A binder at this site faces a mixed chemical problem. The target, a C-type lysozyme inhibitor domain-containing protein from Enterobacteriaceae, presents strands and loops in which acidic and basic side chains lie among hydrophobic ones. Covering the nonpolar surface is favorable, but each charge that loses its water along the way needs a new partner.

The target sequence was: MRKITLLLAALSFSLLADTRIYQCDMTVSQVKNDQISRPTKADFGALVVDSGDQFYVVRGDDVLSSPYLAKRNGKLVGVGEDELIYNKSHDVYGVHSKNQSFFFDGCKEVG

The starting binder, a nanobody of 121 residues, was: QVQLVESGGALVQPGGSLRLSCAASGFTVSSYRMRWYRQAPGKEREWVAGITALSGNTKYEDSVKGRFTISRDDARNTVYLQMNSLKPEDTAVYYCAKVVFSFGGAEVEYWGQGTQVTVSS

Structure prediction before any mutation:
Amino acid sequence: MRKITLLLAALSFSLLADTRIYQCDMTVSQVKNDQISRPTKADFGALVVDSGDQFYVVRGDDVLSSPYLAKRNGKLVGVGEDELIYNKSHDVYGVHSKNQSFFFDGCKEVG
Amino acid sequence: QVQLVESGGALVQPGGSLRLSCAASGFTVSSYRMRWYRQAPGKEREWVAGITALSGNTKYEDSVKGRFTISRDDARNTVYLQMNSLKPEDTAVYYCAKVVFSFGGAEVEYWGQGTQVTVSS
């Protein structure tokens, strides 16, 4: 009982330590006829909260939440219930719709 | 025609330093995200560092943070990796990569040929 309790407490603490918060630039591409425009940097960035298998984006009053991501071709990818495509690739996070692609880049870790 | 040519790989002792260069042709390096990757024998290629287009903001894999520095010289169209406090586990072939944004997110469009770094007594 004591050893199991200590193990569970250590696991819980480790999960909190794996979450990272970034301040990122946001770039936007328009999507038309399955073609993506040259990305343009938005005036305001976003916070990205990355827990490893998921991330979410806080952008003004808007929150975009990824599903649990699966590894495909060296990237983490998933389709949310909002029908948006979420991916991350080391130093870049992406959220994609039929009309627009958002890229969160230049990320710097905050507290 | 896009080319990426890495150089500067060498045999060094633990604690030593090296500077890798990635000379690019056929595109302007400041217009794209550039990355360094490495591949140790029998292991998958792993991301090491990235530098953003234009602004030049940098990000690093945890094991190299504080020891490695990615930088860019726009006049020479060249990306660098300064490697300090080298350890045996840094032994690998180092690759420069040009990254583009697509529906799949950030993807490597072109790889260099690689340069060998060996850290050994």
């Amino acid at each position: 009982m004591r050893k199991i309790t200590l193990l569970l407490a250590a696991l819980s603490f480790s999960l909190l330590a794996d979450t990272r918060i970034y301040q990122c630039d946001m770039t936007v591409s328009q999507v038309k006829n399955d073609q993506i425009s040259r990305p343009t940097k938005a005036d305001f960035g976003a916070l990205v909260v990355d827990s490893g298998d998921q991330f979410y984006v806080v952008r003004g009053d808007d929150v975009l939440s990824s599903p649990y991501l699966a590894k495909r071709n060296g990237k983490l990818v998933g389709v949310g219930e909002d029908e948006l495509i979420y991916n991350k690739s080391h130093d870049v996070y992406g959220v994609h719709s039929k009309n627009q692609s958002f890229f969160f880049d230049g990320c710097k870790e905050v507290g | 025609q896009v080319q990426l040519v890495e150089s500067g790989g060498a045999l060094v002792q633990p604690g030593g330093s090296l500077r890798l260069s990635c000379a690019a042709s056929g595109f302007t390096v400041s217009s794209y995200r550039m990355r360094w990757y490495r591949q140790a024998p029998g292991k998958e290629r792993e991301w090491v560092a990235g530098i953003t287009a234009l602004s030049g903001n940098t990000k690093y894999e945890d094991s190299v943070k504080g020891r490695f520095t990615i930088s860019r010289d726009d006049a020479r169209n060249t990306v660098y990796l300064q490697m300090n406090s080298l350890k045996p586990e840094d032994t690998a072939v180092y690759y420069c990569a040009k990254v583009v944004f697509s529906f799949g997110g950030a993807e490597v469009e072109y790889w260099g040929q690689g340069t060998q770094v060996t850290v050994s007594s």

Numbering is sequential along each chain and follows no antibody scheme. All structures, and the effects of all mutations, came from computational prediction rather than measurement.

In the starting model, binder R33 and R35 in CDR1 formed salt bridges with target D91, and R33 also paired with target D105. Framework residues Y37 and W47 rested against target H90, while F101 in CDR3 covered target V92 and F103. Each trial was built on and compared with the baseline, the best design up to that point.

Trial 1 combined T52K and E107D. Following these mutations, predicted binding was greatly reduced. Binder T52 had grazed target D105 and G106, and binder E107 had formed a salt bridge with target K75. The variant could not be placed reliably on the target. A long lysine may have crowded CDR2, or the shorter aspartate may have fallen short of K75, but the effects could not be separated.

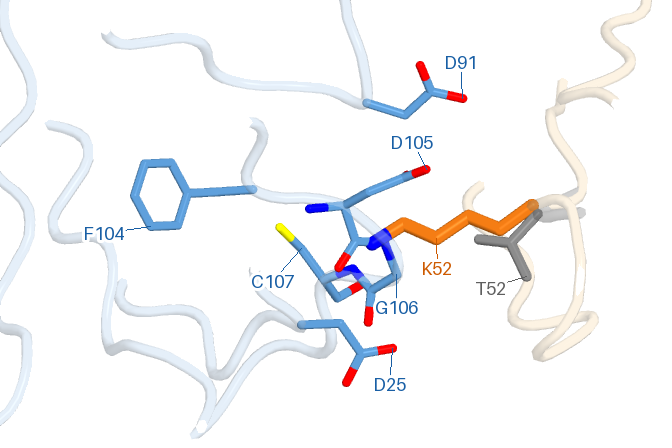
T52K is overlaid on the earlier pose near target D91, D105 and G106, with the old side chain gray, the new one orange and target residues blue. Only one of the repeated predictions is pictured each time, with dashes for its possible hydrogen bonds; the text counts only contacts that most of the models share.

In trial 2 the binder took on G105E, and its engagement with the target was predicted to be severely impaired. This CDR3 glycine had lightly touched target N87, H96 and F103, and with glutamate no dependable pose emerged. Glycine needs little room and allows unusual backbone angles, and either property may have mattered.

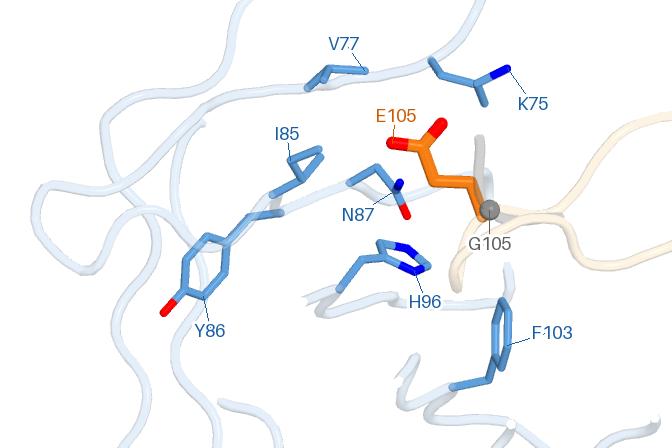
G105E is superimposed on the earlier pose beside target K75, N87, H96 and F103.

The complex bearing E107R, in trial 3, was predicted to be far looser than the baseline. The mutation put a positive charge where binder E107 had paired with target K75. No trustworthy arrangement was found, but exchanging attraction for repulsion was a plausible cause.

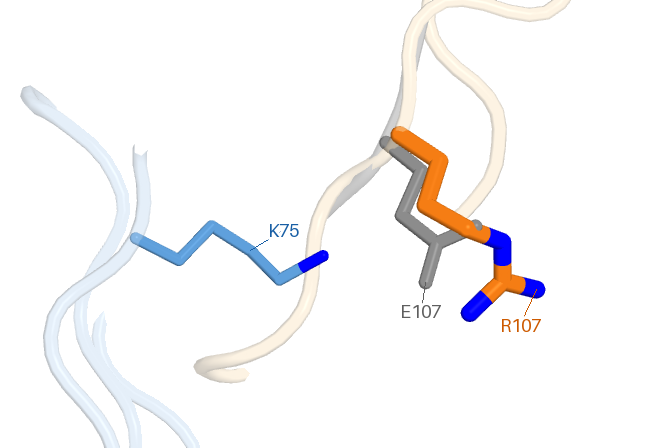
E107R is laid onto the earlier pose next to target K75.

Trial 4 examined A106Y, and the computed result was a large loss. Binder A106 had nestled against target V92 while its backbone hydrogen-bonded to target S89. The variant's placement was uncertain, so the explanation remains an inference: with the backbone so close to the target, an aromatic ring probably did not fit.

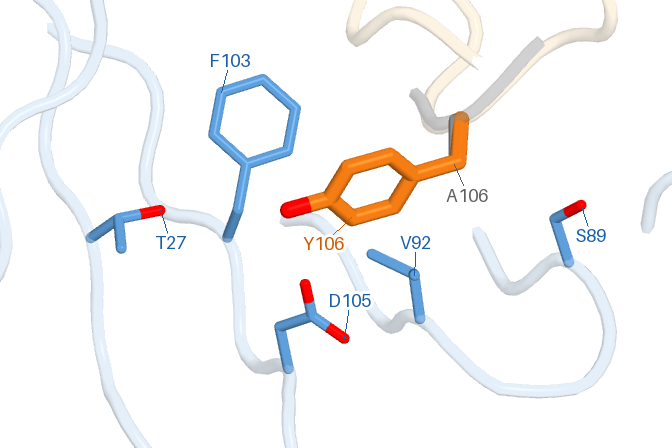
A106Y is overlaid on the earlier pose among target S89, V92 and F103.

Following R35S in trial 5, predicted binding was sharply reduced. Besides its salt bridge to target D91, binder R35 had hydrogen-bonded to both the side chain and the backbone of target S89. Serine has neither the charge nor the reach for this, which may be why the model settled on no clear pose.

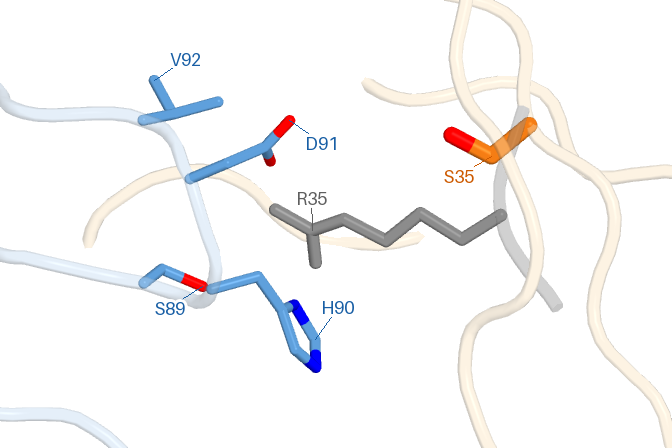
R35S is shown with target S89, H90, D91 and V92.

When the binder took on L54S in trial 6, its modelled engagement was enhanced, and the variant became the baseline. Neither leucine nor serine at this CDR2 position made a persistent contact with the target, so the contacts did not explain the gain.

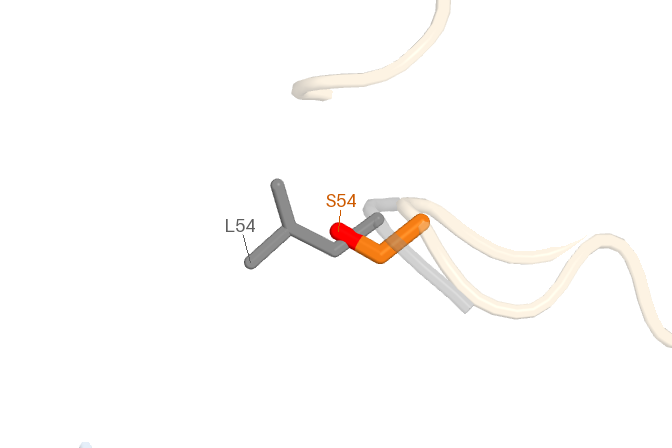
L54S is shown with no target residue near enough to draw.

In trial 7, the complex bearing K59Y and G105W was expected to be much looser than the baseline. Binder K59 in CDR2 had lain against target Y22 and D91 and hydrogen-bonded to the backbone of target H90. Tyrosine removed its flexible, charged arm, while tryptophan added bulk to CDR3. The pose was unresolved, and either mutation could have been responsible.

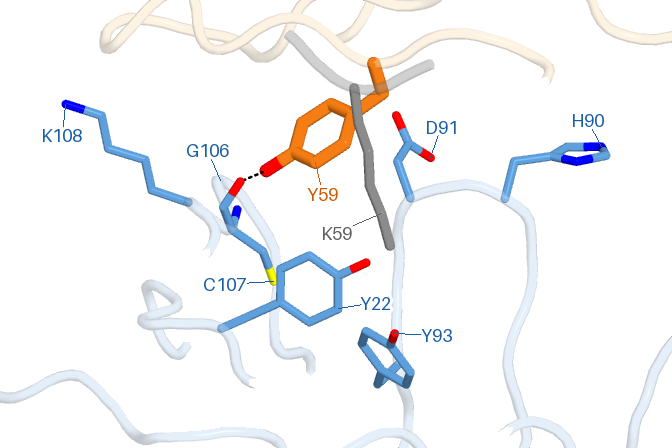
K59Y appears beside target Y22, H90 and D91.

Trial 8 examined G50W with G105Y and returned a large predicted loss. Binder G50 in CDR2 had just brushed target D91, as binder G105 had target N87. Both glycines became aromatic, and no reliable pose remained. Crowding was a reasonable inference, though it could not be assigned to one position.

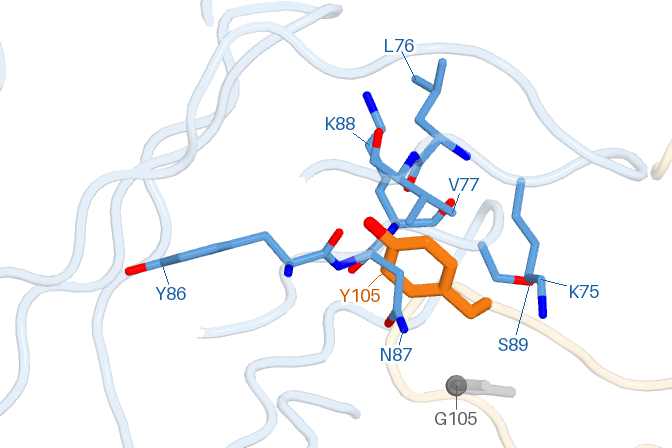
G105Y is superimposed on the earlier pose near target K75, N87 and S89.

Following T52S in trial 9, predicted binding was enhanced, and the mutation joined L54S in the baseline. Serine, like threonine, only skimmed target D105 and G106. Nearby, binder N57 gained a hydrogen bond to the backbone of target G106, although binder Y37 lost its packing against target H90. Removing a methyl group while keeping the hydroxyl may have let CDR2 settle more comfortably.

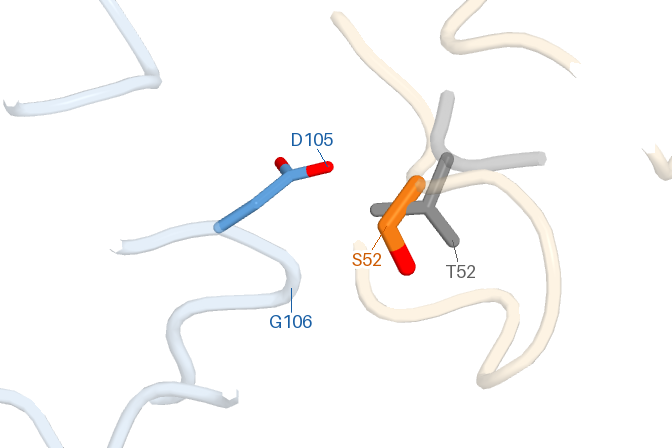
T52S is shown next to target D105 and G106.

In trial 10 the binder took on G105D, and its computed engagement was impaired. Unlike glycine, the aspartate pressed against target K75 and N87 and formed a salt bridge with that lysine. The backbone of binder G104 also gained a hydrogen bond to target S101. New contacts need not bring a net benefit, and here they may have failed to repay the cost of dehydrating a carboxylate or reshaping the loop.

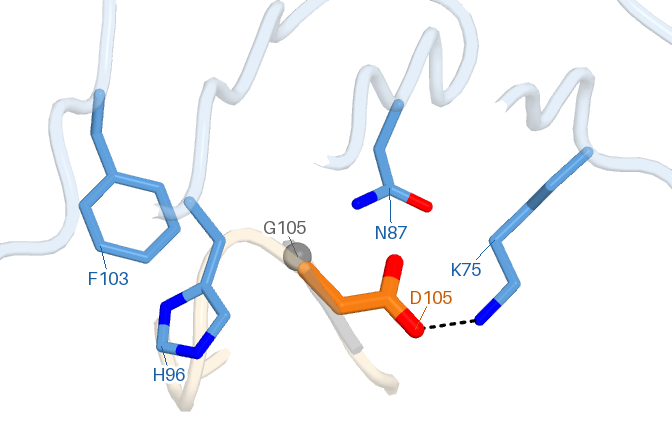
G105D appears among target K75, N87, H96 and F103.

The complex bearing G105N, in trial 11, was predicted to be looser than the baseline. Asparagine hydrogen-bonded to target N87, and the bond from binder G104 to target S101 appeared again. Since a neutral side chain also lost ground, charge alone seemed a poorer explanation than the loss of glycine's small size or flexibility.

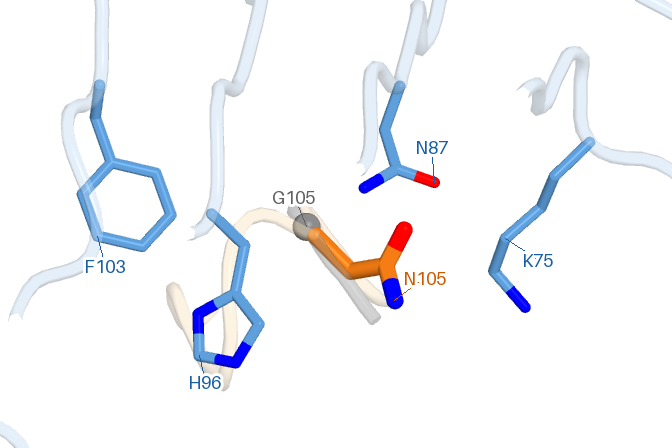
G105N is shown with target K75, N87, H96 and F103.

Trial 12 examined R35Y with G105S, and the modelled result was a large loss. Binder Y35 lay against target H90 and D91 and hydrogen-bonded to the latter, but arginine's salt bridge and its bonds to target S89 were gone. Binder S105 hydrogen-bonded to target K75, while binder W47 lost its packing against target D91. Both positions had already proved sensitive alone, so both mutations may have contributed.

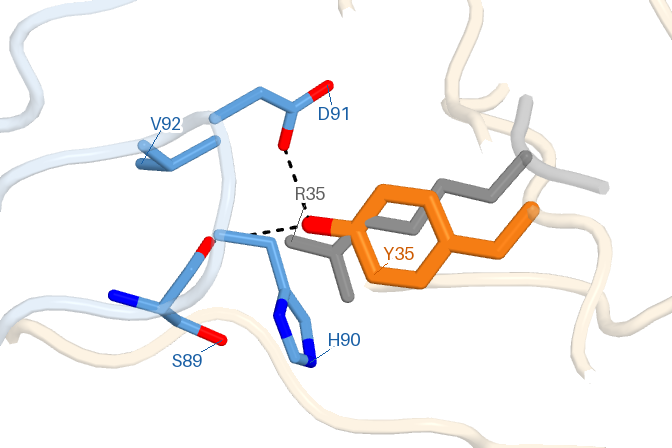
R35Y appears beside target S89, H90, D91 and V92.

Following R35H and S102Y in trial 13, predicted binding was greatly reduced. In CDR3, Y102 turned a glancing contact with target I36 into real packing. Binder H35, however, scarcely reached target H90, and binder R33 and W47 no longer packed against target D91. Histidine is shorter than arginine and mostly neutral, which suggested a weakened network around D91, although S102Y was never tested alone.

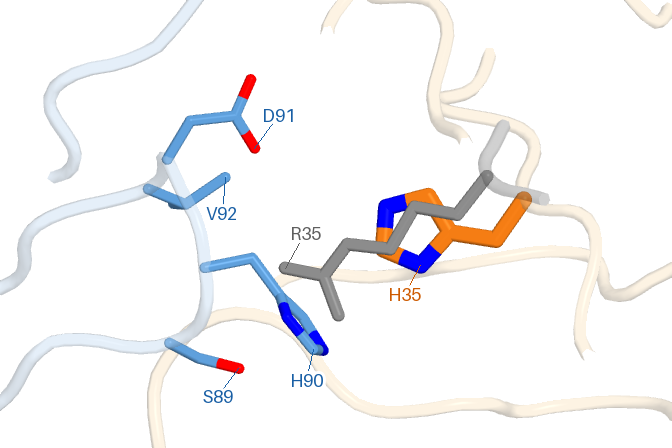
R35H is shown near target S89, H90, D91 and V92.

In trial 14 the binder took on I51Y and S52N, and its engagement was expected to be badly impaired. Tyrosine, like isoleucine, made only marginal contact with target D91. Binder N52 went beyond serine's light touch, hydrogen-bonding to target D105 and resting on target G106. These apparently favorable contacts did not account for the loss.

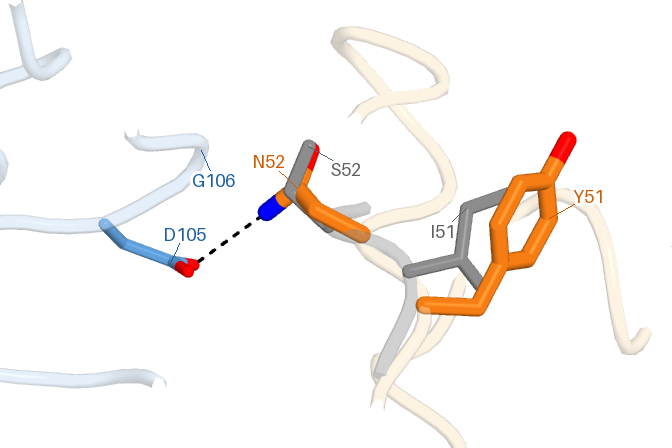
S52N and I51Y are shown with target D105 and G106.

The complex bearing I51R, in trial 15, was predicted to be about as tight as the baseline, and the mutation was not kept. Arginine merely grazed target D91, as isoleucine had, and formed no salt bridge. Opposite charges gain little unless the side chains can actually meet.

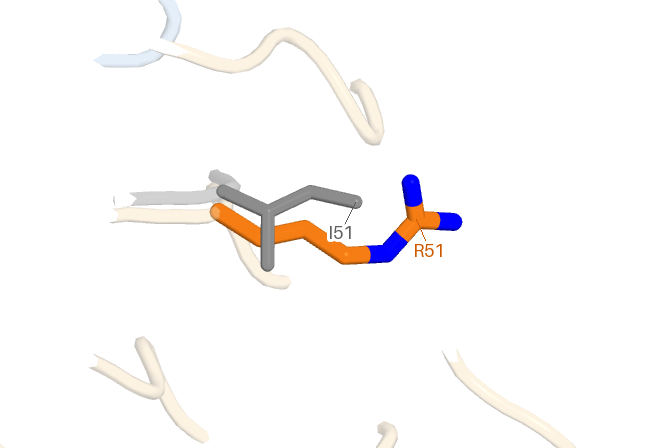
I51R is shown without target residues, none being close enough to draw.

Trial 16 examined S54R with V99A and gave a large computed loss. In the baseline, binder S54 faintly touched target K41, while V99 in CDR3 had no lasting target contact. The variant had no dependable pose. Arginine may have repelled K41, or alanine may have weakened the support for CDR3, but neither effect was isolated.

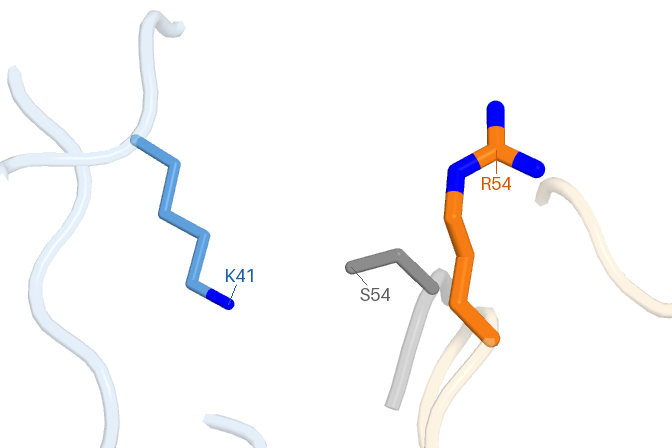
S54R appears next to target K41.

Following A106V and V108T in trial 17, predicted binding was enhanced, and both mutations entered the baseline. The binder shifted on the target, and neither new CDR3 residue held a steady contact, so alanine's interactions with target S89 and V92 disappeared. Binder N57 exchanged its bond to the backbone of target G106 for hydrogen bonds to target D25 and D105, and binder E107 gained a bond to target S89. Binder R35 released the backbone of target S89, and binder K59 left target Y22. The benefit probably arose from this repositioning, with neither mutation separately creditable.

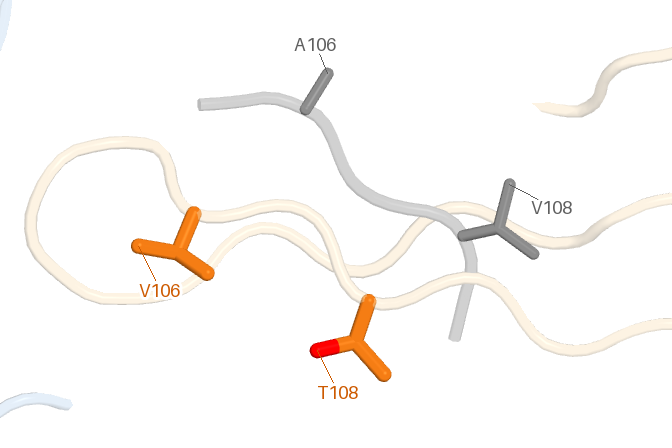
A106V and V108T are shown with the old binder laid onto the new pose and no target residue near enough to draw.

The best design carried T52S, L54S, A106V and V108T. It had a confidently modelled interface and was predicted to bind far better than the starting nanobody.

Its sequence was: QVQLVESGGALVQPGGSLRLSCAASGFTVSSYRMRWYRQAPGKEREWVAGISASSGNTKYEDSVKGRFTISRDDARNTVYLQMNSLKPEDTAVYYCAKVVFSFGGVETEYWGQGTQVTVSS

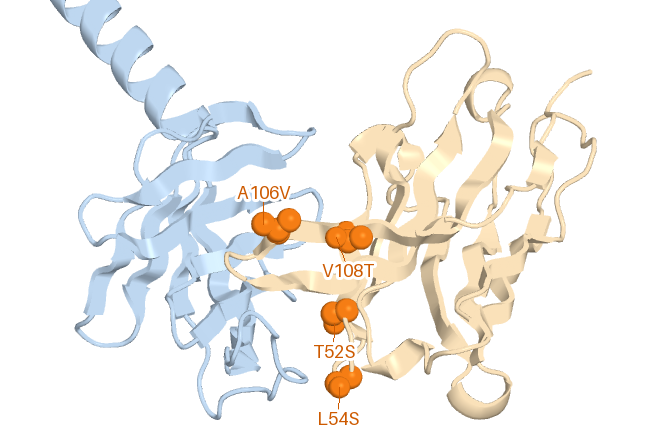
The whole final complex shows the target in pale blue, the binder in pale orange and the side chains that differ from the start as orange spheres.

For this target, the predictions favored long, charged side chains matched to opposite charges: binder R33 and R35 at target D91, R33 also at target D105, and binder E107 and E109 at target K75. Aromatic residues supplied packing in the final model, with binder Y37 and W47 on target H90, binder F101 on target V92 and F103, and binder F103 on target V31. Binder N57 and K59 added hydrogen bonds, as did the backbones of binder G104 and G105, which met target N87.

Around these contacts, the predictions favored a binder with serine at 52 and 54, glycine at 105, and valine at 106 together with threonine at 108. They disfavored replacing R35, reversing the charge at 107, putting tyrosine at 106, and every side chain tried at 105, even those that made new bonds.